Researcher: The target is a DtxR family iron (metal) dependent repressor from Eubacteriales.

Target sequence: MDNNTITPSLENYLKTIYLLHKADSSVRLIDIAERMSVSKPSANRAVAELSEKGFVEHEKFGPIRLTDQGIATAQKLLAKFDTIKRFLMNVLKLSEALAVSEACVLEHTIQDVTLNQMAALI

Starting minibinder: SELEFKIEEAKRIVEVLKNIVQDLEDAEGEFEGDDGIEQRKKLRNKKKALIKAEKELEELLAQQ

Co-folded model of the target and the binder:
């Protein structure tokens, strides 16, 4: 398994860090913990693992920054979510609330072939 | 489409900022005096970022 494969939990952390950076240029560990509704030690462990895998850089007691790999991966994950959500809403005619709920689960497990077929039908 | 993707991303950024602003507003009364100065500055900065993000979303929606 290569260094670009991360768990669903870490995927959610990476997407959150990306969106926080887009919303504000300075992202600290406490910001992530608050947004994810987790303890600061739990957020720290997730950030450390993302750093080890090359998705973020974390200066001691300072801000967290995304690497180019982290940005590219977060963008792919968000595009995957959007494709699933649009398919569920526009093709299957599900409510937005249900489509969001289902897409949040499916985005972590869906295979590329399935996603590509979804995208083709939108 | 590329435009539809940009719109969805802009919506998510607005939502993140709205939640941060709401959390800061809910906590505002908990920090009075000197401690409240830093929290008001943070709130002001996040409100400015929210206005910018909402403007960007509005501009994208106008392209549809």
């Amino acid at each position: 398994m290569d260094n670009n494969t991360i768990t669903p939990s870490l995927e959610n952390y990476l997407k959150t860090i990306y969106l926080l950076h887009k919303a504000d240029s300075s992202v600290r560990l406490i910001d992530i913990a608050e947004r994810m509704s987790v303890s600061k030690p739990s957020a720290n462990r997730a950030v450390a693992e993302l750093s080890e895998k090359g998705f973020v850089e974390h200066e001691k007691f300072g801000p967290i920054r995304l690497t180019d790999q982290g940005i590219a991966t977060a963008q792919k994950l968000l595009a995957k979510f959007d494709t699933i959500k649009r398919f569920l809403m526009n093709v299957l005619k599900l409510s937005e609330a249900l489509a969001v709920s289902e897409a949040c689960v499916l985005e972590h497990t869906i295979q590329d072939v399935t996603l590509n077929q979804m995208a083709a039908l939108i | 489409s590329e435009l539809e993707f940009k719109i969805e991303e802009a919506k998510r950024i607005v939502e993140v900022l709205k939640n941060i602003v709401q959390d800061l507003e809910d906590a505002e009364g908990e920090f009075e005096g000197d401690d409240g100065i830093e929290q008001r500055k943070k709130l002001r900065n996040k409100k400015k970022a929210l206005i910018k993000a909402e403007k960007e979303l509005e501009e994208l929606l106008a392209q549809q």

Modeller: All structures and outcomes here are computed predictions, untested by experiment.

Researcher: The first design carries p.Arg12Met in binder helix 1. What does the arginine touch, and what follows?

Modeller: It lies against target Leu19, Leu78 and Phe81. Predicted affinity increases with methionine, and this design becomes the reference, the one that new mutations are built on and compared with. Met12 touches the same residues, so an uncharged side chain probably suits this hydrophobic patch better.

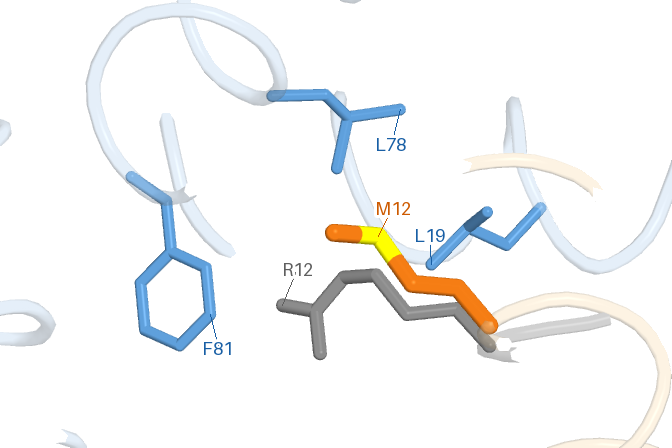
Binder p.Arg12Met beside target Leu19, Leu78 and Phe81, with the old side chain gray, the new one orange and target residues blue. Dashes in these pictures mark polar contacts in a single prediction; a bond that most other predictions lack is treated as absent in the text.

Researcher: What about p.Ile13Val next door, where isoleucine rests on target Lys22 and Ala23?

Modeller: The calculation favors it, and Val13 joins the reference. Valine keeps both contacts, while binder Glu9 gains a salt bridge to target Lys22. The smaller side chain may let the helix settle more comfortably.

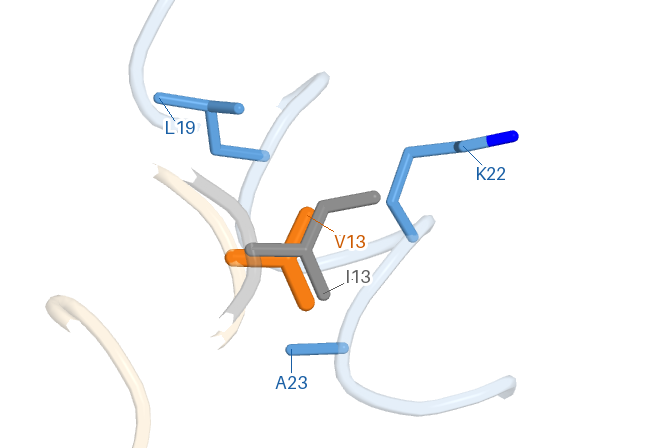
Binder p.Ile13Val beside target Leu19, Lys22 and Ala23.

Researcher: How do p.Glu8Met, p.Phe31Tyr and p.Glu58Ala fare together?

Modeller: Binder Glu8, in helix 1, forms a salt bridge with target Lys85 but presses against the like-charged target Asp82. Binder Phe31, in the loop, and Glu58, in helix 2, make no lasting target contact. Predicted affinity increases, and all three mutations are kept.

Met8 lies against target Leu78 and Asp82, while Tyr31 and Ala58 remain unengaged. Binder Phe5 shifts from target Leu78 to Gln75, and binder Glu4 loses its salt bridge to target Arg86. Relief of charge repulsion is plausible, but no single mutation can be credited.

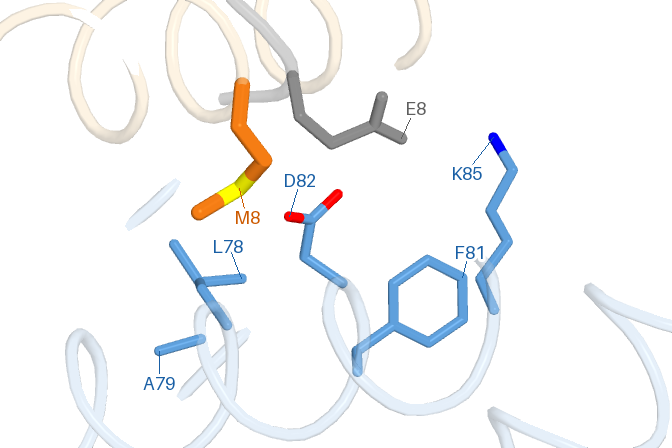
Binder p.Glu8Met beside target Leu78, Asp82 and Lys85.

Researcher: Binder Glu9, in helix 1, touches target Tyr18 and Lys22, with a hydrogen bond to the first and a salt bridge to the second. What does p.Glu9Asp do?

Modeller: Predicted affinity decreases sharply, so the reference stands. Asp9 keeps both polar links but no longer packs against Lys22. Binder Met12 loses target Leu19 and binder Ile20 loses target Arg35, although binder Met8 gains target Ala79. The shorter side chain may pull the helix out of place to reach its partners.

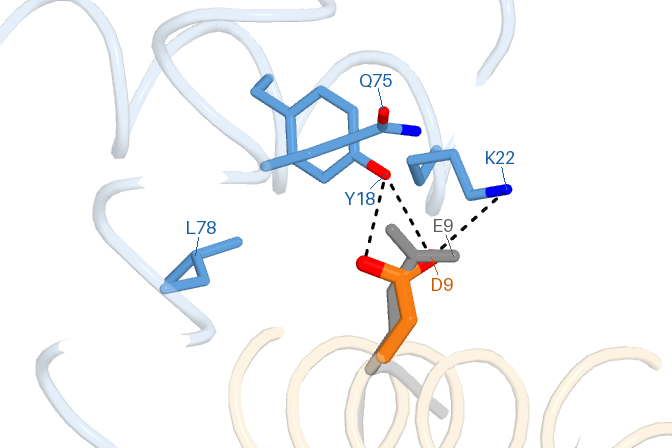
Binder p.Glu9Asp beside target Tyr18 and Lys22.

Researcher: And p.Lys6Glu with the reversions p.Met8Glu and p.Met12Arg?

Modeller: Binder Lys6, also in helix 1, has no steady partner. Met8 touches target Leu78 and Asp82, and Met12 covers the hydrophobic patch. This design is strongly disfavored and is dropped.

Glu6 stays unengaged, and Glu8 again sits near Asp82. Arg12 keeps the patch contacts and adds a salt bridge to Asp82, while binder Glu4 regains target Arg86 and binder Ile20 loses target Arg35. The added salt bridges seem not to repay the cost of replacing both methionines with charges, though the mutations' effects cannot be separated.

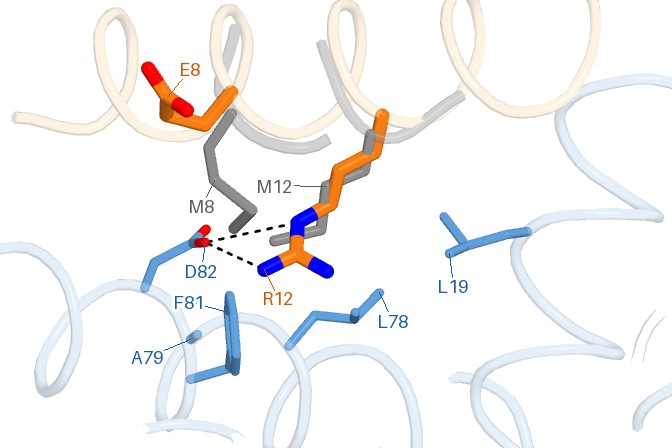
Binder p.Met12Arg and p.Met8Glu beside target Leu19, Leu78, Phe81 and Asp82.

Researcher: Further along helix 1, binder Asn19 only grazes target Arg35. What happens with p.Asn19Asp?

Modeller: Predicted affinity is about unchanged, and the reference keeps asparagine. Asp19 lies against Arg35 and forms a salt bridge, but binder Asp23 loses its own bridge to that arginine. One ion pair appears to replace another.

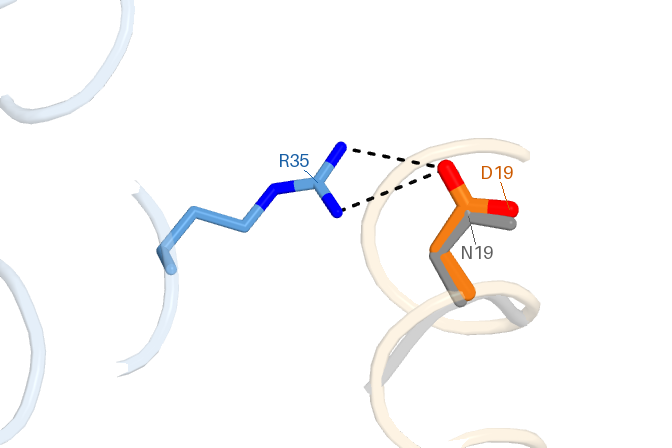
Binder p.Asn19Asp beside target Arg35.

Researcher: What comes of combining p.Phe5Tyr, p.Leu17Gln and p.Lys46Leu?

Modeller: In binder helix 1, Phe5 touches target Gln75 and Leu17 touches target Ala23. In helix 2, Lys46 forms a salt bridge with target Asp24. The calculation heavily disfavors the combination, which is set aside. The binder cannot be placed reliably, so its new contacts are unknown. Removing a nonpolar contact and an ion pair could each contribute.

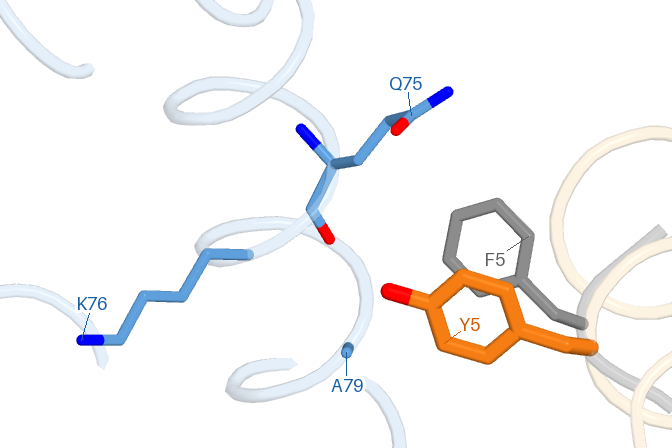
Binder p.Phe5Tyr, laid onto the reference's pose, beside target Gln75, Lys76 and Ala79.

Researcher: What about p.Glu9Gln, at the position that links target Tyr18 and Lys22?

Modeller: Predicted affinity decreases, and Glu9 stays. Glutamine preserves the hydrogen bond and packing with Tyr18 but loses both interactions with Lys22, probably for lack of a charge. The penalty is milder than with aspartate, suggesting that reach matters even more than charge here.

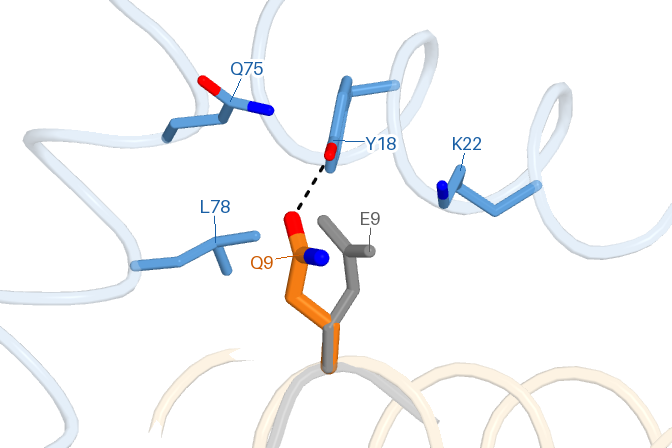
Binder p.Glu9Gln beside target Tyr18 and Lys22.

Researcher: And p.Glu9Gly, at that same site?

Modeller: There is a large decrease in predicted affinity, leaving the reference as it is. No dependable binding arrangement emerges. Glycine has no side chain to offer target Tyr18 or Lys22, and it may also loosen the helix.

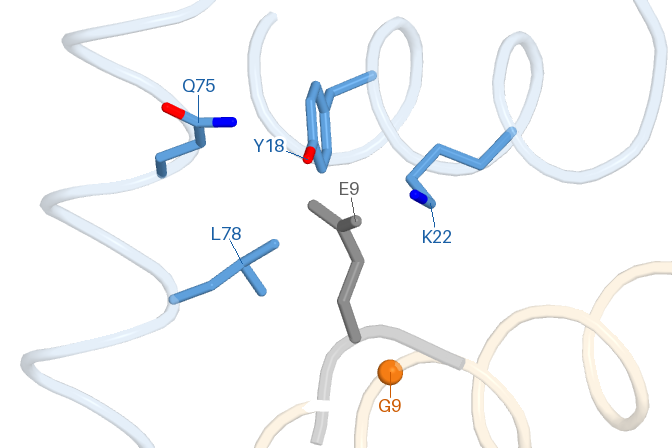
Binder p.Glu9Gly beside target Tyr18 and Lys22.

Researcher: How does p.Asn19Ile fare, where asparagine brushes target Arg35?

Modeller: It is disfavored and is not kept. Ile19 settles against Arg35, but binder Ile20 loses its contact with that residue and binder Asp23 loses its salt bridge. Unlike aspartate, isoleucine supplies no replacement ion pair, which may explain the difference.

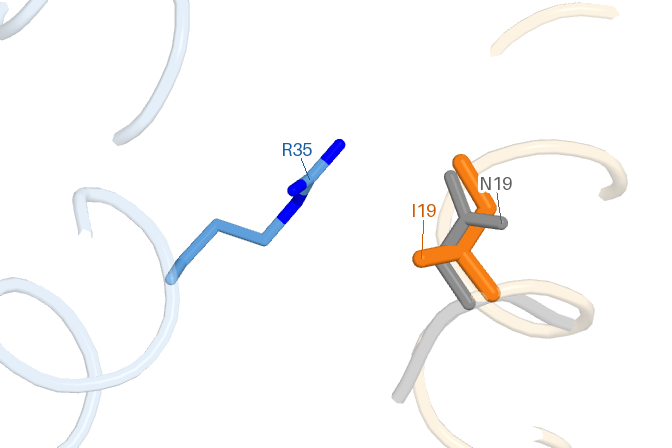
Binder p.Asn19Ile beside target Arg35.

Researcher: What about p.Met12Leu, p.Val13Asp and p.Asn19Glu together?

Modeller: Binder Met12 covers target Leu19, Leu78 and Phe81, Val13 meets target Lys22 and Ala23, and Asn19 skims target Arg35. Predicted affinity decreases steeply, and the reference holds. The binder's placement is too uncertain to read contacts from. Burying a charge at position 13 could be costly, but the other mutations may share the blame.

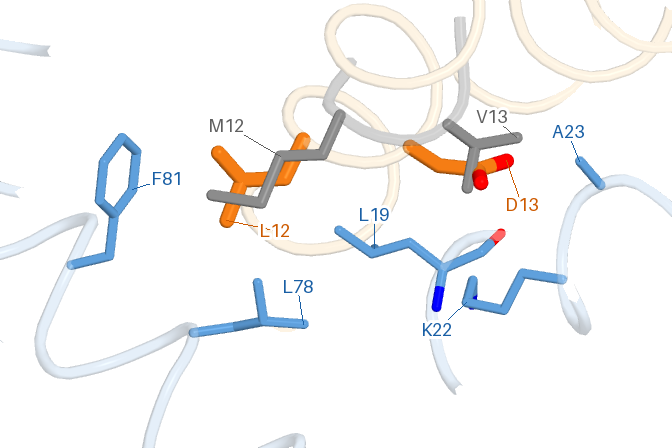
Binder p.Met12Leu and p.Val13Asp beside target Leu19, Lys22, Ala23, Leu78 and Phe81.

Researcher: And a design with p.Met8Gln, p.Glu9Trp and p.Ile20Arg?

Modeller: Along binder helix 1, Met8 touches target Leu78 and Asp82, Glu9 engages target Tyr18 and Lys22, and Ile20 rests on target Arg35. The calculation strongly disfavors this design, so it goes no further. It yields no trustworthy pose. Tryptophan cannot form Glu9's salt bridge and Arg20 might repel Arg35, but these are inferences from chemistry alone.

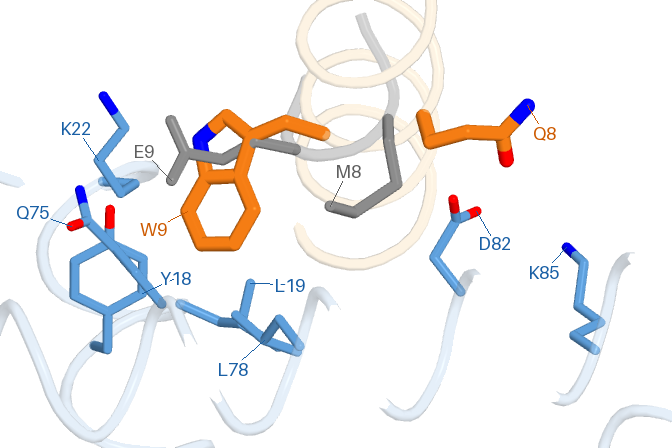
Binder p.Glu9Trp and p.Met8Gln beside target Tyr18, Lys22, Leu78 and Asp82.

Researcher: In helix 2, binder Ala49 scarcely reaches target Ala23. What does p.Ala49Leu do?

Modeller: Predicted affinity increases, and Leu49 enters the reference. It lies against Asp24 in a target loop. The longer side chain probably fills space at the edge of the interface that alanine leaves open.

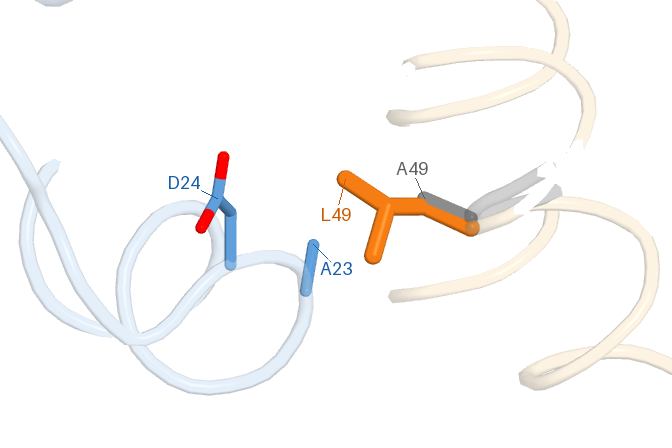
Binder p.Ala49Leu beside target Ala23 and Asp24.

Researcher: What follows from p.Phe5Leu, p.Glu9Pro and p.Val13Lys?

Modeller: Binder Phe5 contacts target Gln75, Glu9 holds target Tyr18 and Lys22, and Val13 sits on target Lys22 and Ala23. The set is heavily disfavored, and none of it is retained. The binder has no well-defined position on the target. Proline may disrupt the helix and Lys13 may repel target Lys22, though neither effect is isolated.

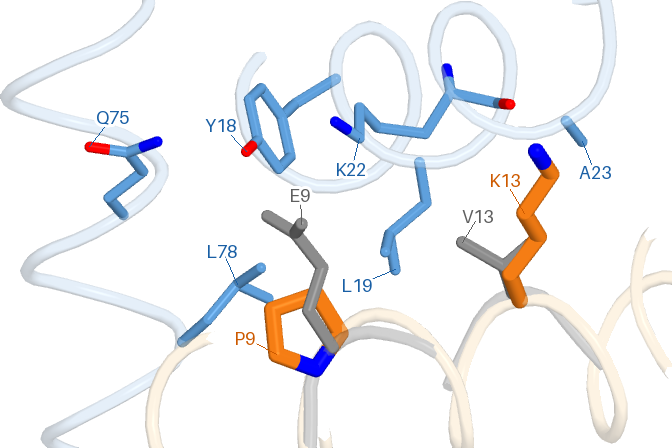
Binder p.Glu9Pro and p.Val13Lys, laid onto the reference's pose, beside target Tyr18, Lys22 and Ala23.

Researcher: How about p.Met8Gly, p.Val13Met and p.Val16Ile?

Modeller: In binder helix 1, Met8 meets target Leu78 and Asp82, Val13 meets target Lys22 and Ala23, and Val16 meets target Leu19. Predicted affinity decreases greatly, so the reference is unchanged. New contacts cannot be assigned with confidence. Glycine removes a packing side chain, and the larger residues at 13 and 16 may crowd the interface, but their shares are unknown.

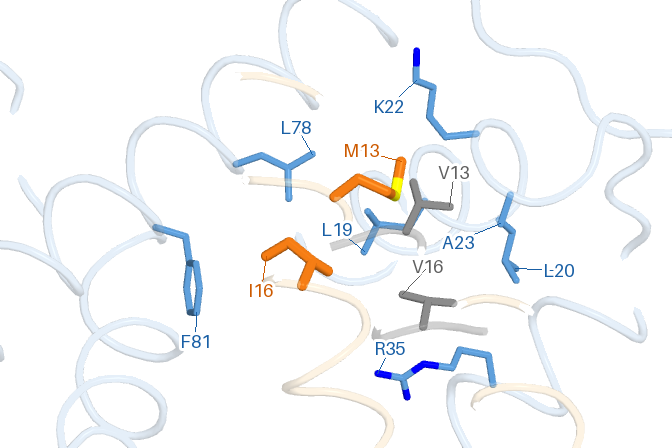
Binder p.Val13Met and p.Val16Ile beside target Leu19, Lys22 and Ala23.

Researcher: With Leu49 in place, binder Asn19 still only grazes target Arg35. What does p.Asn19Asp do now?

Modeller: The calculation again shows no real preference, and Asn19 stays. Asp19 packs and pairs with Arg35 while binder Asp23 gives up its salt bridge, apparently the same even trade.

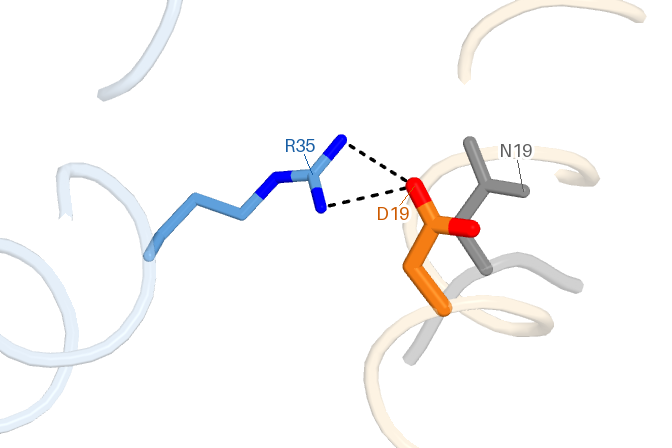
Binder p.Asn19Asp beside target Arg35.

Researcher: Which design comes out best overall?

Modeller: The reference carrying p.Glu8Met, p.Arg12Met, p.Ile13Val, p.Phe31Tyr, p.Ala49Leu and p.Glu58Ala. Its predicted affinity is far above that of the starting design, and its interface is modelled with confidence.

Final sequence: SELEFKIMEAKMVVEVLKNIVQDLEDAEGEYEGDDGIEQRKKLRNKKKLLIKAEKELAELLAQQ

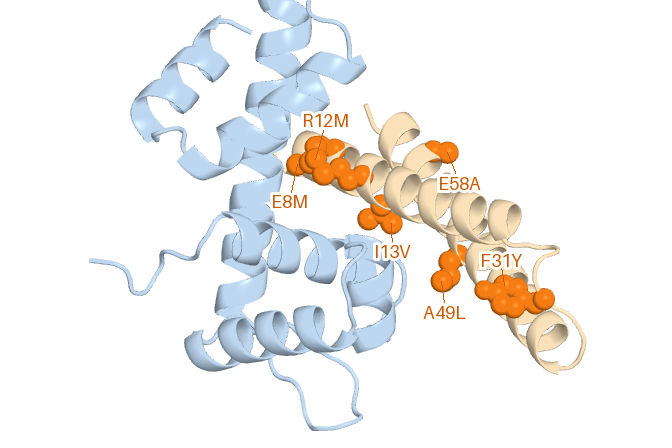
The whole final complex, with the target pale blue, the binder pale orange and side chains that differ from the start as orange spheres.

Researcher: What does this target want from a binder?

Modeller: The predictions favor a largely nonpolar face on binder helix 1. Methionine at 12 suits target Leu19, Leu78 and Phe81. Methionine at 8 seems to suit target Leu78 and Asp82, though that evidence comes only from combined mutations. Compact valine is preferred to isoleucine at 13. At 9, glutamate appears to supply both the reach and the charge for target Tyr18 and Lys22. On helix 2, leucine at 49 adds a favored contact with target Asp24.

Binder Phe5, Val16 and Leu17 complete the packing, and binder Asp23, Lys42 and Lys46 form salt bridges with target Arg35, Glu34 and Asp24 respectively, although none of these positions is varied alone.

The predictions argue against shortening or neutralizing binder Glu9, restoring arginine at 12, or placing isoleucine at 19. Less directly, they discourage an acid at 8, charge or bulk at 13, and glycine or proline within the contact helix. A new salt bridge to target Arg35 brings no predicted gain when it displaces an existing one.